Student: The target is the H15 domain-containing protein from Methanomassiliicoccales.
Target sequence: MTLGPTAFILEFVRTHSGVTSRQICDAYSEHLGHRCNHASMTTRLKMLSMQQRIVRGGMPGRYIYSGVKE
Starting nanobody, numbered sequentially along the chain: QVQLVETGGGLVQAGGSLRLSCAASGSTSSIYVMGWFRQAPGKEREFVATIRWSGGSTYYADSVKGRFTISRDNGKNMVYLQMHSLKPEDTAIYYCAAIVIIDRGVFTLERYWGQGTQVTVSS

Predicted starting complex, target first:
């Protein structure tokens, strides 16, 4: 049962609020069984945030991410 | 507890223009992001444009870049979608959305939707 990065992110933030890109990447690495590329993760998190699929908060260097309750 | 009301939809010829408005009321001080989505018959609702309430940064779907402009008036709790060069493919129900902060400490958020306004672009 291996999710792609977008599906994993959306499911992870549904149950975890205010998480950092490092926390998401570490969790995805455990899901994959090998290290996730952090730069690729941050690029994807930015894109999903700009599309309102997740929400980015915090400050540069310390961004946090949450899902949106419907 | 935010209520959103869209206005400005209608029938327009291809190449024409429309301006949609969305009025927010209720607990509007917690609005974090507003935006527009649309849903054509038989299709899923899709993202159109977004604007951060603080700072006003914007982002657009590729299909509308250069033709649509989102803007806001914080004093009136209004967001607008100016649409130019309309195409039949833009025909859809357009929905205003607001994302509000529920808890600033743990950064939890909730989305509210308007009822939608119909835009029909004829050939």
């Amino acid at each position: 049962m291996t999710l792609g990065p977008t599906a994993f992110i959306l499911e992870f933030v549904r149950t975890h609020s205010g998480v950092t890109s490092r926390q998401i990447c570490d969790a995805y690495s455990e899901h994959l069984g090998h290290r996730c590329n952090h730069a690729s993760m941050t690029t994807r998190l930015k894109m999903l945030s700009m599309q309102q699929r997740i929400v980015r908060g915090g400050m540069p260097g310390r961004y946090i991410y949450s899902g949106v309750k419907e | 507890q935010v209520q959103l009301v869209e206005t400005g939809g209608g029938l327009v010829q291809a190449g024409g223009s429309l301006r949609l408005s969305c009025a927010a009321s209720g607990s509007t001080s917690s609005i974090y992001v507003m935006g527009w989505f649309r849903q054509a018959p038989g299709k899923e609702r899709e993202f159109v444009a977004t604007i951060r309430w603080s700072g006003g940064s914007t982002y657009y779907a590729d299909s509308v870049k250069g033709r649509f402009t989102i803007s806001r008036d914080n004093g009136k709790n209004m967001v607008y979608l100016q649409m130019h060069s309309l195409k039949p493919e833009d025909t859809a129900i357009y929905y205003c959305a607001a994302i509000v902060i529920i808890d600033r400490g743990v950064f939890t958020l909730e989305r509210y939707w308007g009822q939608g306004t119909q835009v029909t672009v004829s050939s």
Structures and binding outcomes alike are computed here; they are plausible, but none has been measured.

Student: Trial 1 combines three mutations: tyrosine 59 to valine in CDR2, and glutamate 110 to phenylalanine and arginine 111 to glutamate in CDR3. In the starting design, the binder's Tyr59 rests on the target's Met50 and Glu110 lies against Lys69. Arg111 forms a salt bridge with Glu70, hydrogen-bonds to the backbone of Gln52, pairs backbone to backbone with Lys69 and touches Val68. I need a binder at least as good as this one. Does the variant clear that bar?

Tutor: No, it is predicted to fall far short. The model finds no reliable placement for the variant, so there are no new contacts to read. One likely contributor is charge: glutamate at 111 would face the target's Glu70 with the same negative charge. The three mutations came together, so the blame can't be divided.

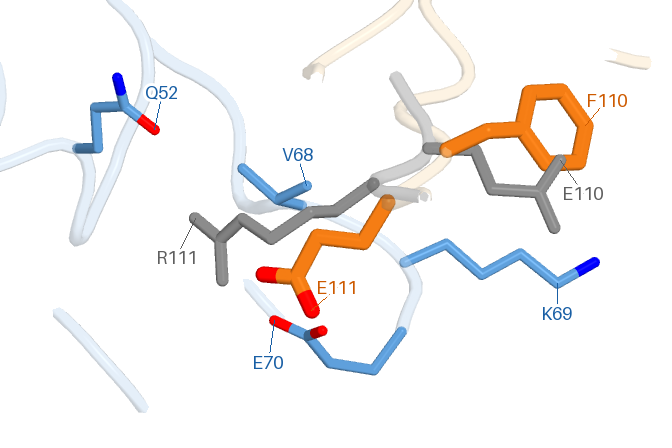
Trial 1, arginine 111 to glutamate and glutamate 110 to phenylalanine, laid onto the earlier design's pose, with old side chains gray, new ones orange and target residues Gln52, Val68, Lys69 and Glu70 blue. Only one of the repeated predictions is pictured each time, with dashes for its possible hydrogen bonds; some don't hold up in repeat predictions, and the text doesn't count them.

Student: Trial 2 changes tyrosine 59 to tryptophan, phenylalanine 107 to leucine and arginine 111 to asparagine. Tyr59 and Arg111 have the contacts just described. Phe107, in CDR3, lies against Gly18, Val55, Arg56, Gly57, Ile64 and Ser66 of the target, and its backbone hydrogen-bonds to Ser66. Does the variant outperform the incumbent at binding?

Tutor: No, it is predicted to underperform badly, again without a dependable pose. Asparagine carries no charge, so it can't replace arginine's salt bridge with Glu70, which probably hurts. How much the other two mutations matter is unclear.

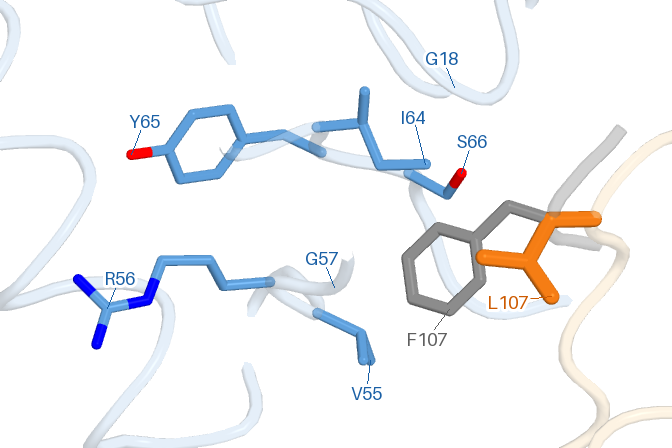
Trial 2, phenylalanine 107 to leucine, laid onto the earlier design's pose, near target residues Gly18, Val55, Arg56, Gly57, Ile64, Tyr65 and Ser66.

Student: Trial 3 takes tyrosine 32 to isoleucine, tyrosine 59 to glutamate and valine 106 to isoleucine. Tyr32, in CDR1, lies against the target's Val55, and its side chain hydrogen-bonds to the backbone of Arg56. Tyr59 rests on Met50, and Val106, in CDR3, only grazes Ser17, Gly18 and Ser66. Would swapping the incumbent for this variant improve our hit against the target?

Tutor: No, it is a large predicted setback, and the interface can't be placed with any certainty. Isoleucine could still offer Val55 a greasy surface, but its side chain can't hydrogen-bond to Arg56's backbone. That may be part of the loss; the trial doesn't separate the three mutations.

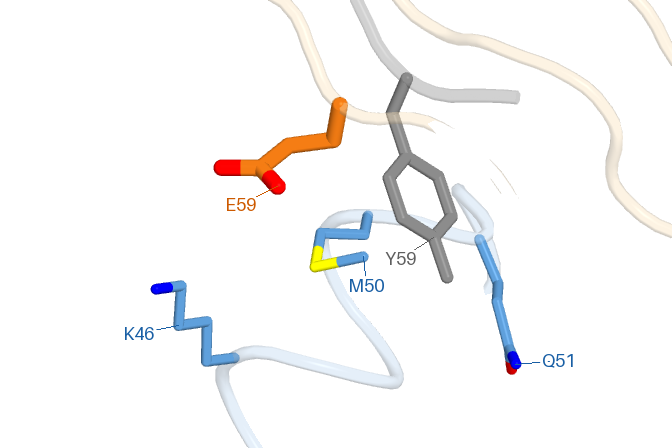
Trial 3, tyrosine 59 to glutamate, near target residues Lys46, Met50 and Gln51.

Student: Trial 4 pairs tyrosine 59 to glycine with leucine 109 to histidine. Tyr59 still sits on Met50. Leu109, in CDR3, touches the target's Val55 and pairs backbone to backbone with Lys69. Had the designers chosen these two, would the binder have held onto the target more firmly?

Tutor: Yes, more firmly, by prediction, so this variant becomes the incumbent. Gly59 merely brushes Met50, but the binder's Phe47 and Thr50 now reach that methionine, and Phe107 adds Tyr65. His109 keeps both of Leu109's contacts, while Trp113 loses a hydrogen bond to Glu70. Perhaps the small glycine leaves room for its neighbors at Met50, though the gain belongs to the pair.

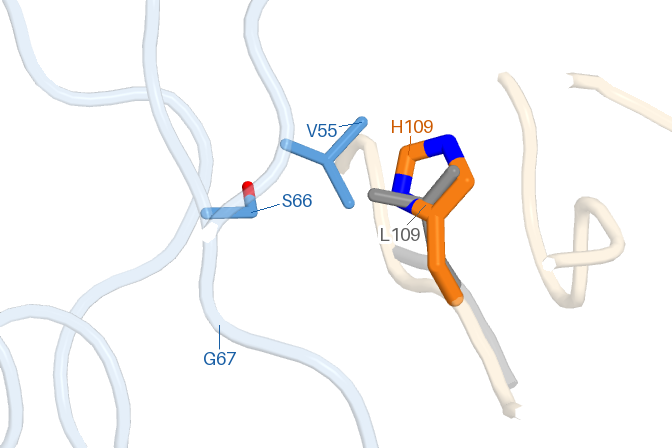
Trial 4, leucine 109 to histidine, near target residues Val55, Ser66 and Gly67.

Student: Trial 5 makes tyrosine 32 an aspartate and valine 106 a threonine. Tyr32 contacts Val55 and the backbone of Arg56, while Val106 has only its slight touches on Ser17, Gly18 and Ser66. Is this at least as good as the incumbent?

Tutor: No, it is predicted to fall short, and plainly so. Asp32 just skims Val55 and loses the hydrogen bond to Arg56's backbone; Thr106 keeps only a light touch on Ser17. A small, charged side chain is probably a poor partner for greasy Val55, although the threonine may contribute to the loss.

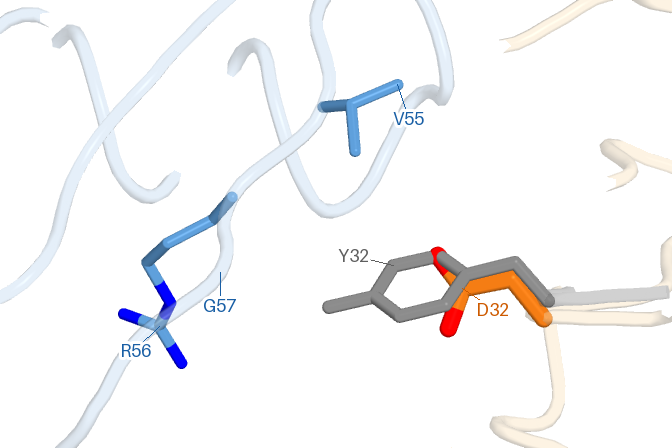
Trial 5, tyrosine 32 to aspartate, near target residues Val55, Arg56 and Gly57.

Student: Trial 6 swaps threonine 50 for proline and isoleucine 99 for threonine. Thr50, in CDR2, lies against Met50 and Gln52 of the target, and its side chain hydrogen-bonds to Gln52. Ile99, in CDR3, touches Gln52, Val55 and Val68. Does the variant outperform the incumbent?

Tutor: No, it is expected to do far worse, and the model settles on no clear pose. Proline's side chain can't make threonine's hydrogen bond, and threonine at 99 is less greasy than the isoleucine beside two valines. Either could be responsible, or both.

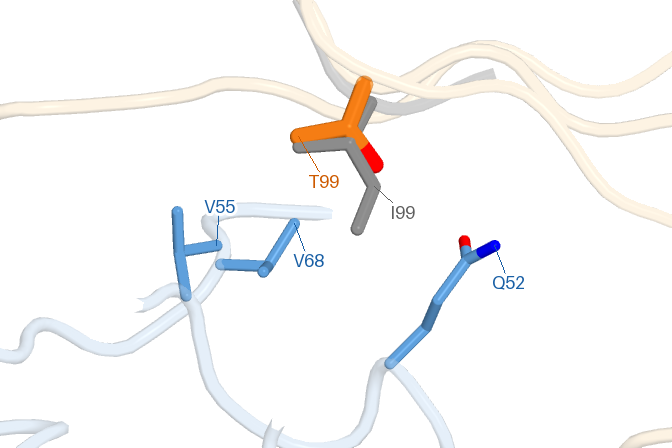
Trial 6, isoleucine 99 to threonine, near target residues Gln52, Val55 and Val68.

Student: Trial 7 has three mutations: arginine 52 to glutamine in CDR2, phenylalanine 107 to lysine and histidine 109 to phenylalanine. The binder's Arg52 hydrogen-bonds to the backbone of the target's Arg56, yet sits close to that residue's like charge. Phe107 has its broad set of contacts, from Gly18 to Ser66, and His109 touches Val55 and pairs with Lys69. Would this swap improve our hit?

Tutor: Yes, a plain predicted improvement, and the new incumbent. The binder's Gln52 has no lasting contact. Lys107 gives up most of phenylalanine's packing but still touches Ile64, and its backbone hydrogen-bonds to Ser17 and Ser66. Phe109 covers Val55 and Ser66 and keeps the Lys69 pairing, while Val106's backbone gains a hydrogen bond to Ser17. Relief of the repulsion between the two arginines may help, but no single mutation can claim the gain.

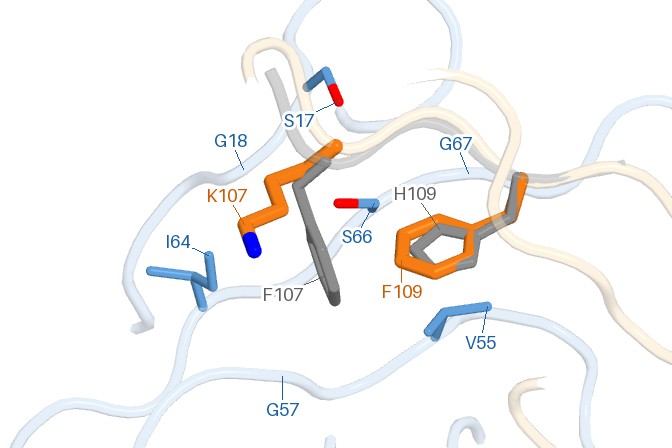
Trial 7, phenylalanine 107 to lysine and histidine 109 to phenylalanine, near target residues Ser17, Gly18, Val55, Gly57, Ile64, Ser66 and Gly67.

Student: Trial 8 puts tryptophan at two CDR1 positions, replacing tyrosine 32 and methionine 34. Tyr32 touches Val55 and hydrogen-bonds to Arg56's backbone; Met34 hydrogen-bonds to the target's Gln52 through its own backbone. Would the binder have held on more firmly with these?

Tutor: No, less firmly, according to the prediction. Trp32 still covers Val55 but loses the bond to Arg56. Trp34 keeps its backbone bond, and Phe109 picks up Val68. The lost hydrogen bond is a likely cost of replacing Tyr32, though the added bulk at 34 can't be ruled out.

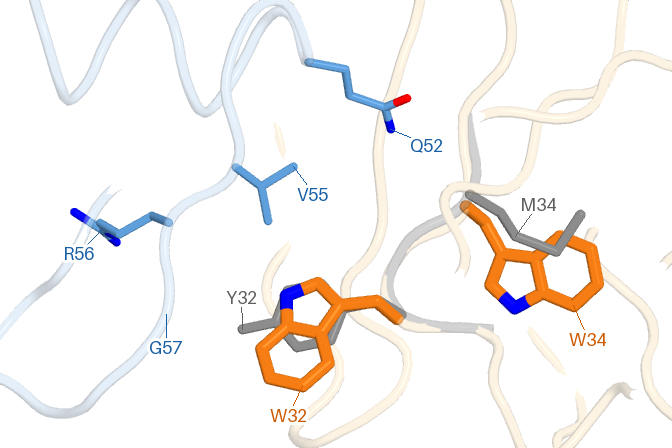
Trial 8, tyrosine 32 to tryptophan and methionine 34 to tryptophan, near target residues Gln52, Val55, Arg56 and Gly57.

Student: Trial 9 brings back tyrosine 32 to aspartate, now with arginine 111 to lysine. Tyr32 holds Val55 and Arg56's backbone; Arg111 holds Glu70, Gln52's backbone, Lys69 and Val68. Does this variant match the incumbent or better it?

Tutor: Neither; it is predicted to fall far short. Asp32 again only skims Val55. Lys111 touches Gln52 and keeps the backbone pairing with Lys69, but loses the salt bridge, the bond to Gln52's backbone and the contact with Val68. Met34 and Thr50 also let go of Gln52, while Phe109 gains Val68. Lysine has arginine's charge, so charge alone doesn't seem to be enough at 111, though Asp32 clouds the comparison.

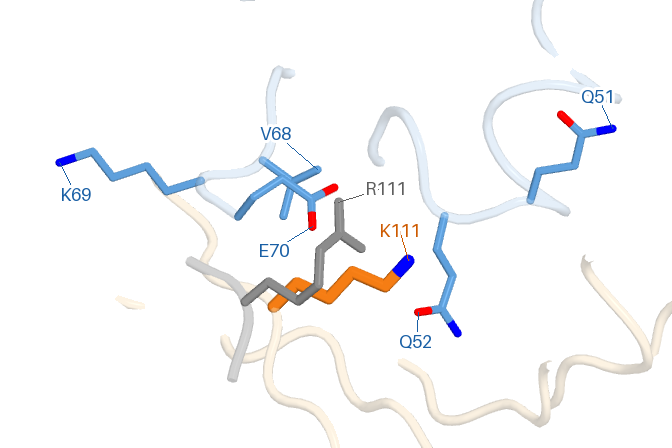
Trial 9, arginine 111 to lysine, near target residues Gln51, Gln52, Val68, Lys69 and Glu70.

Student: Trial 10 returns glycine 59 to tyrosine and adds isoleucine 99 to valine and lysine 107 to asparagine. Gly59 brushes Met50, Ile99 touches Gln52, Val55 and Val68, and Lys107 touches Ile64 besides its backbone bonds to Ser17 and Ser66. Does it outperform the incumbent?

Tutor: No, it is predicted to underperform by a wide margin. Tyr59 regains Met50, but Phe47 and Thr50 lose it. Val99 keeps only Val68, perhaps because it is smaller than isoleucine. Asn107 retains both backbone bonds and trades Ile64 for Gly18, and Trp113 recovers its bond to Glu70. The mutations' separate shares are unknown.

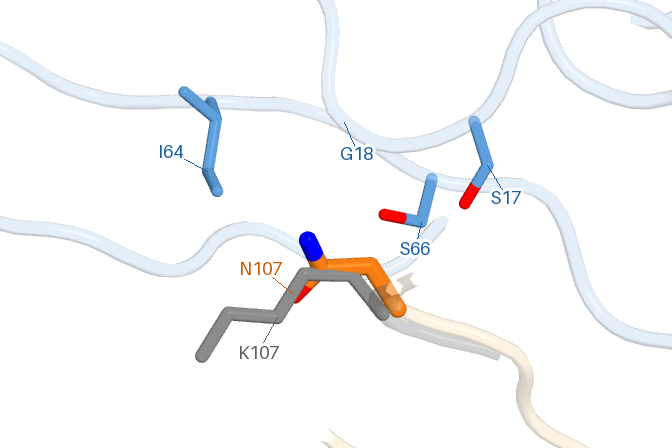
Trial 10, lysine 107 to asparagine, near target residues Ser17, Gly18, Ile64 and Ser66.

Student: Trial 11 changes tyrosine 32 to phenylalanine and phenylalanine 109 to tryptophan. Tyr32 has its Val55 and Arg56 contacts, and Phe109 touches Val55 and Ser66 while pairing with Lys69. Is this an improvement for our hit?

Tutor: No, a large setback in the predictions. Phe32 keeps Val55 but, lacking tyrosine's hydroxyl, loses the bond to Arg56's backbone. Trp109 preserves every contact of Phe109, yet Val106 and Lys107 lose their bonds to Ser17, and Lys107 leaves Ile64. The missing hydroxyl probably costs something; the contacts don't show how much is due to the tryptophan.

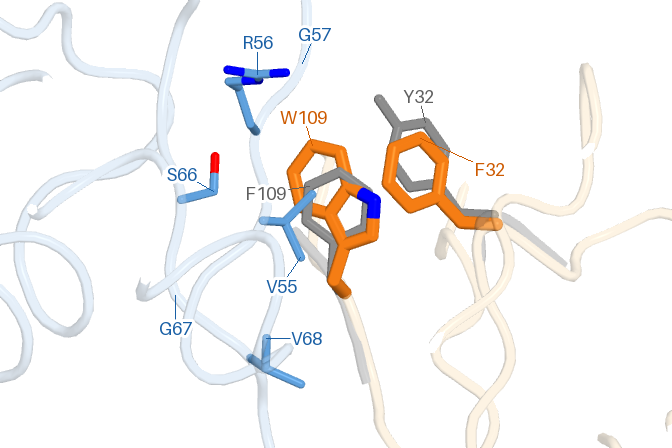
Trial 11, phenylalanine 109 to tryptophan and tyrosine 32 to phenylalanine, near target residues Val55, Arg56, Gly57, Ser66, Gly67 and Val68.

Student: Trial 12 sets valine 33 to phenylalanine and valine 106 to threonine. Val33, in CDR1, lies against the target's Gln52, and Val106's backbone bonds to Ser17. Would the binder have gripped the target more firmly?

Tutor: No, much less firmly, as modelled. Phe33 scarcely meets Gln52, whereas Thr106 keeps the Ser17 bond. Tyr32 loses its bond to Arg56's backbone and Lys107 its bond to Ser66; Phe109 gains Val68. Phenylalanine is much bulkier than valine and may disturb its surroundings, but the threonine came with it.

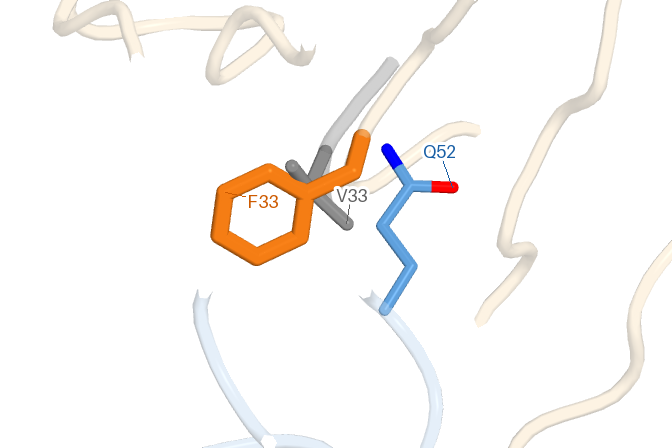
Trial 12, valine 33 to phenylalanine, near target residue Gln52.

Student: Trial 13 keeps valine 106 to threonine but joins it to glycine 35 to asparagine. Gly35, also in CDR1, just grazes Gln52, and Val106 has its backbone bond to Ser17. Does this one reach the incumbent's level?

Tutor: No, it is predicted to land far below it. Asn35 does gain a fuller contact with Gln52, as does Phe47, and Phe109 reaches Val68. But Val33 and Met34 lose their hold on Gln52, Tyr32 loses Arg56's backbone, and Thr106 only skims Ser17. Glycine has no side chain, so adding one here may crowd the neighbors.

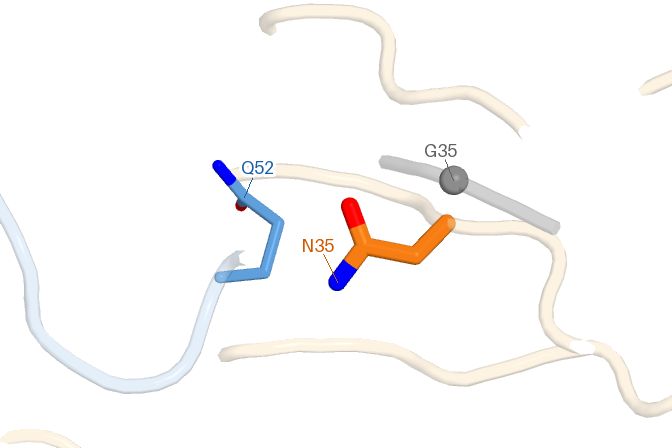
Trial 13, glycine 35 to asparagine, near target residue Gln52.

Student: Trial 14 combines valine 33 to aspartate, glycine 35 to isoleucine and arginine 111 to serine. Val33 and Gly35 both meet Gln52, and Arg111 has its salt bridge and its other contacts. Does the variant outperform the incumbent?

Tutor: No, it is expected to be far weaker, with no trustworthy pose to examine. Serine is short and uncharged, so it can't keep the salt bridge with Glu70. That is a likely factor, alongside two CDR1 mutations whose effects remain mixed in.

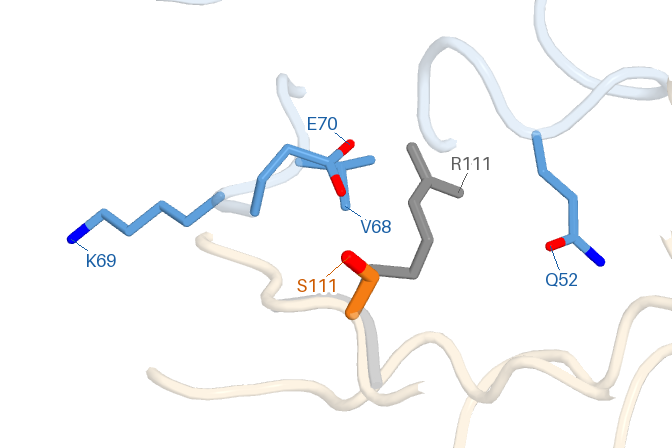
Trial 14, arginine 111 to serine, laid onto the earlier design's pose, near target residues Gln52, Val68, Lys69 and Glu70.

Student: Trial 15 takes alanine 97 to valine, lysine 107 to asparagine and arginine 111 to asparagine, all in CDR3. Ala97 grazes Gln52, Lys107 holds Ser17, Ser66 and Ile64, and Arg111 is unchanged from before. Would this swap be a step up?

Tutor: No, a large predicted step down, and the pose is unresolved. Asparagine at 111 again removes the positive charge opposite Glu70, which fits the loss without proving the cause.

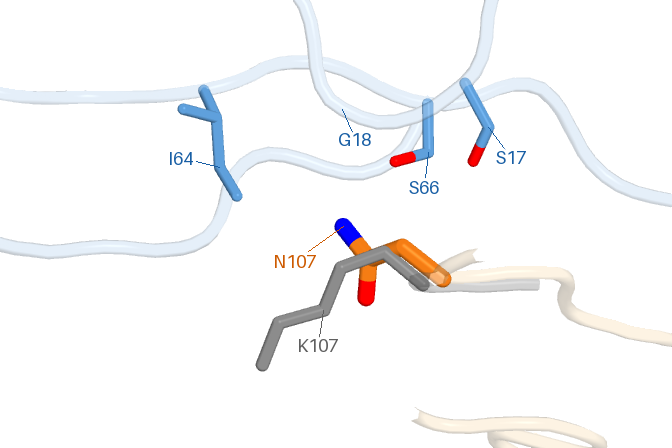
Trial 15, lysine 107 to asparagine, laid onto the earlier design's pose, near target residues Ser17, Gly18, Ile64 and Ser66.

Student: Trial 16 repeats lysine 107 to asparagine, this time with arginine 111 to tyrosine. The old residues have the same contacts as in the previous trial. Had the designers chosen this pair, would the grip be firmer?

Tutor: No, far looser, by prediction, and once more the model commits to no pose. Tyrosine is large but uncharged, so size without charge appears not to replace arginine. Asn107 may share the blame.

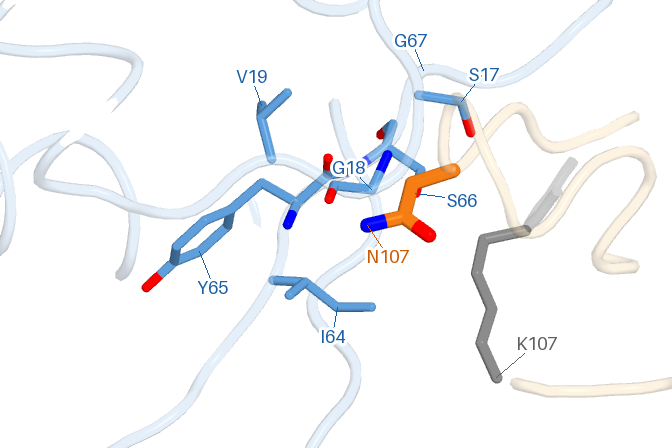
Trial 16, lysine 107 to asparagine, laid onto the earlier design's pose, near target residues Ser17, Gly18, Val19, Ile64, Tyr65, Ser66 and Gly67.

Student: So which design finishes best, and how does it compare with the start?

Tutor: The variant from trial 7 does, and it is predicted to bind far better than the start. It carries arginine 52 to glutamine, tyrosine 59 to glycine, phenylalanine 107 to lysine and leucine 109 to phenylalanine.
Final sequence: QVQLVETGGGLVQAGGSLRLSCAASGSTSSIYVMGWFRQAPGKEREFVATIQWSGGSTGYADSVKGRFTISRDNGKNMVYLQMHSLKPEDTAIYYCAAIVIIDRGVKTFERYWGQGTQVTVSS

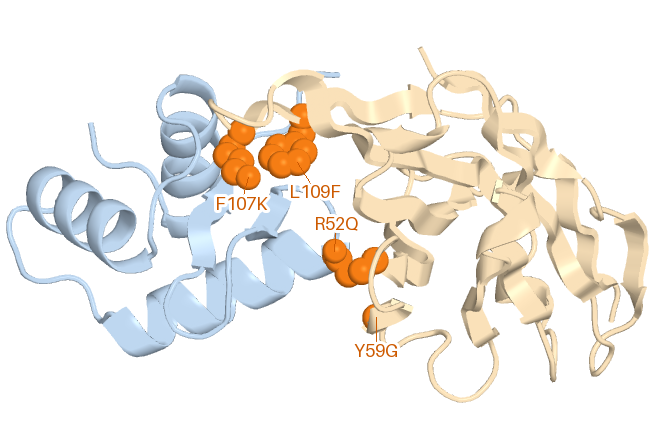
The whole final complex, with the target pale blue, the binder pale orange and the side chains that differ from the start shown as orange spheres.

Student: What does this target want from a binder, then?

Tutor: The predictions favor arginine at 111 above all, where it meets Glu70, Gln52's backbone, Val68 and Lys69. Every replacement tried, whether acidic, neutral or lysine, came in a far weaker variant, though always with other mutations. At 32 they favor tyrosine, which offers an aromatic face to Val55 and a hydroxyl to Arg56's backbone; isoleucine, aspartate, tryptophan and phenylalanine all came in losing variants.

Around Gln52, they favor keeping Thr50, a compact, greasy Val33, the bare Gly35 and a full-sized isoleucine at 99. Toward Val55 and Ser66, phenylalanine at 109 looks best so far, and tryptophan was no improvement in its one trial. Lysine suits 107 in the best design, where backbone bonds do much of the work; asparagine there appeared only in losing variants. Glycine at 59 fits with Phe47 and Thr50 reaching Met50.

What to avoid, then, is losing the positive charge opposite Glu70, putting an acid against Val55, adding bulk at 33 or 35, and placing a positive charge beside the target's Arg56. That last point rests on a single trial with three mutations, so hold it loosely.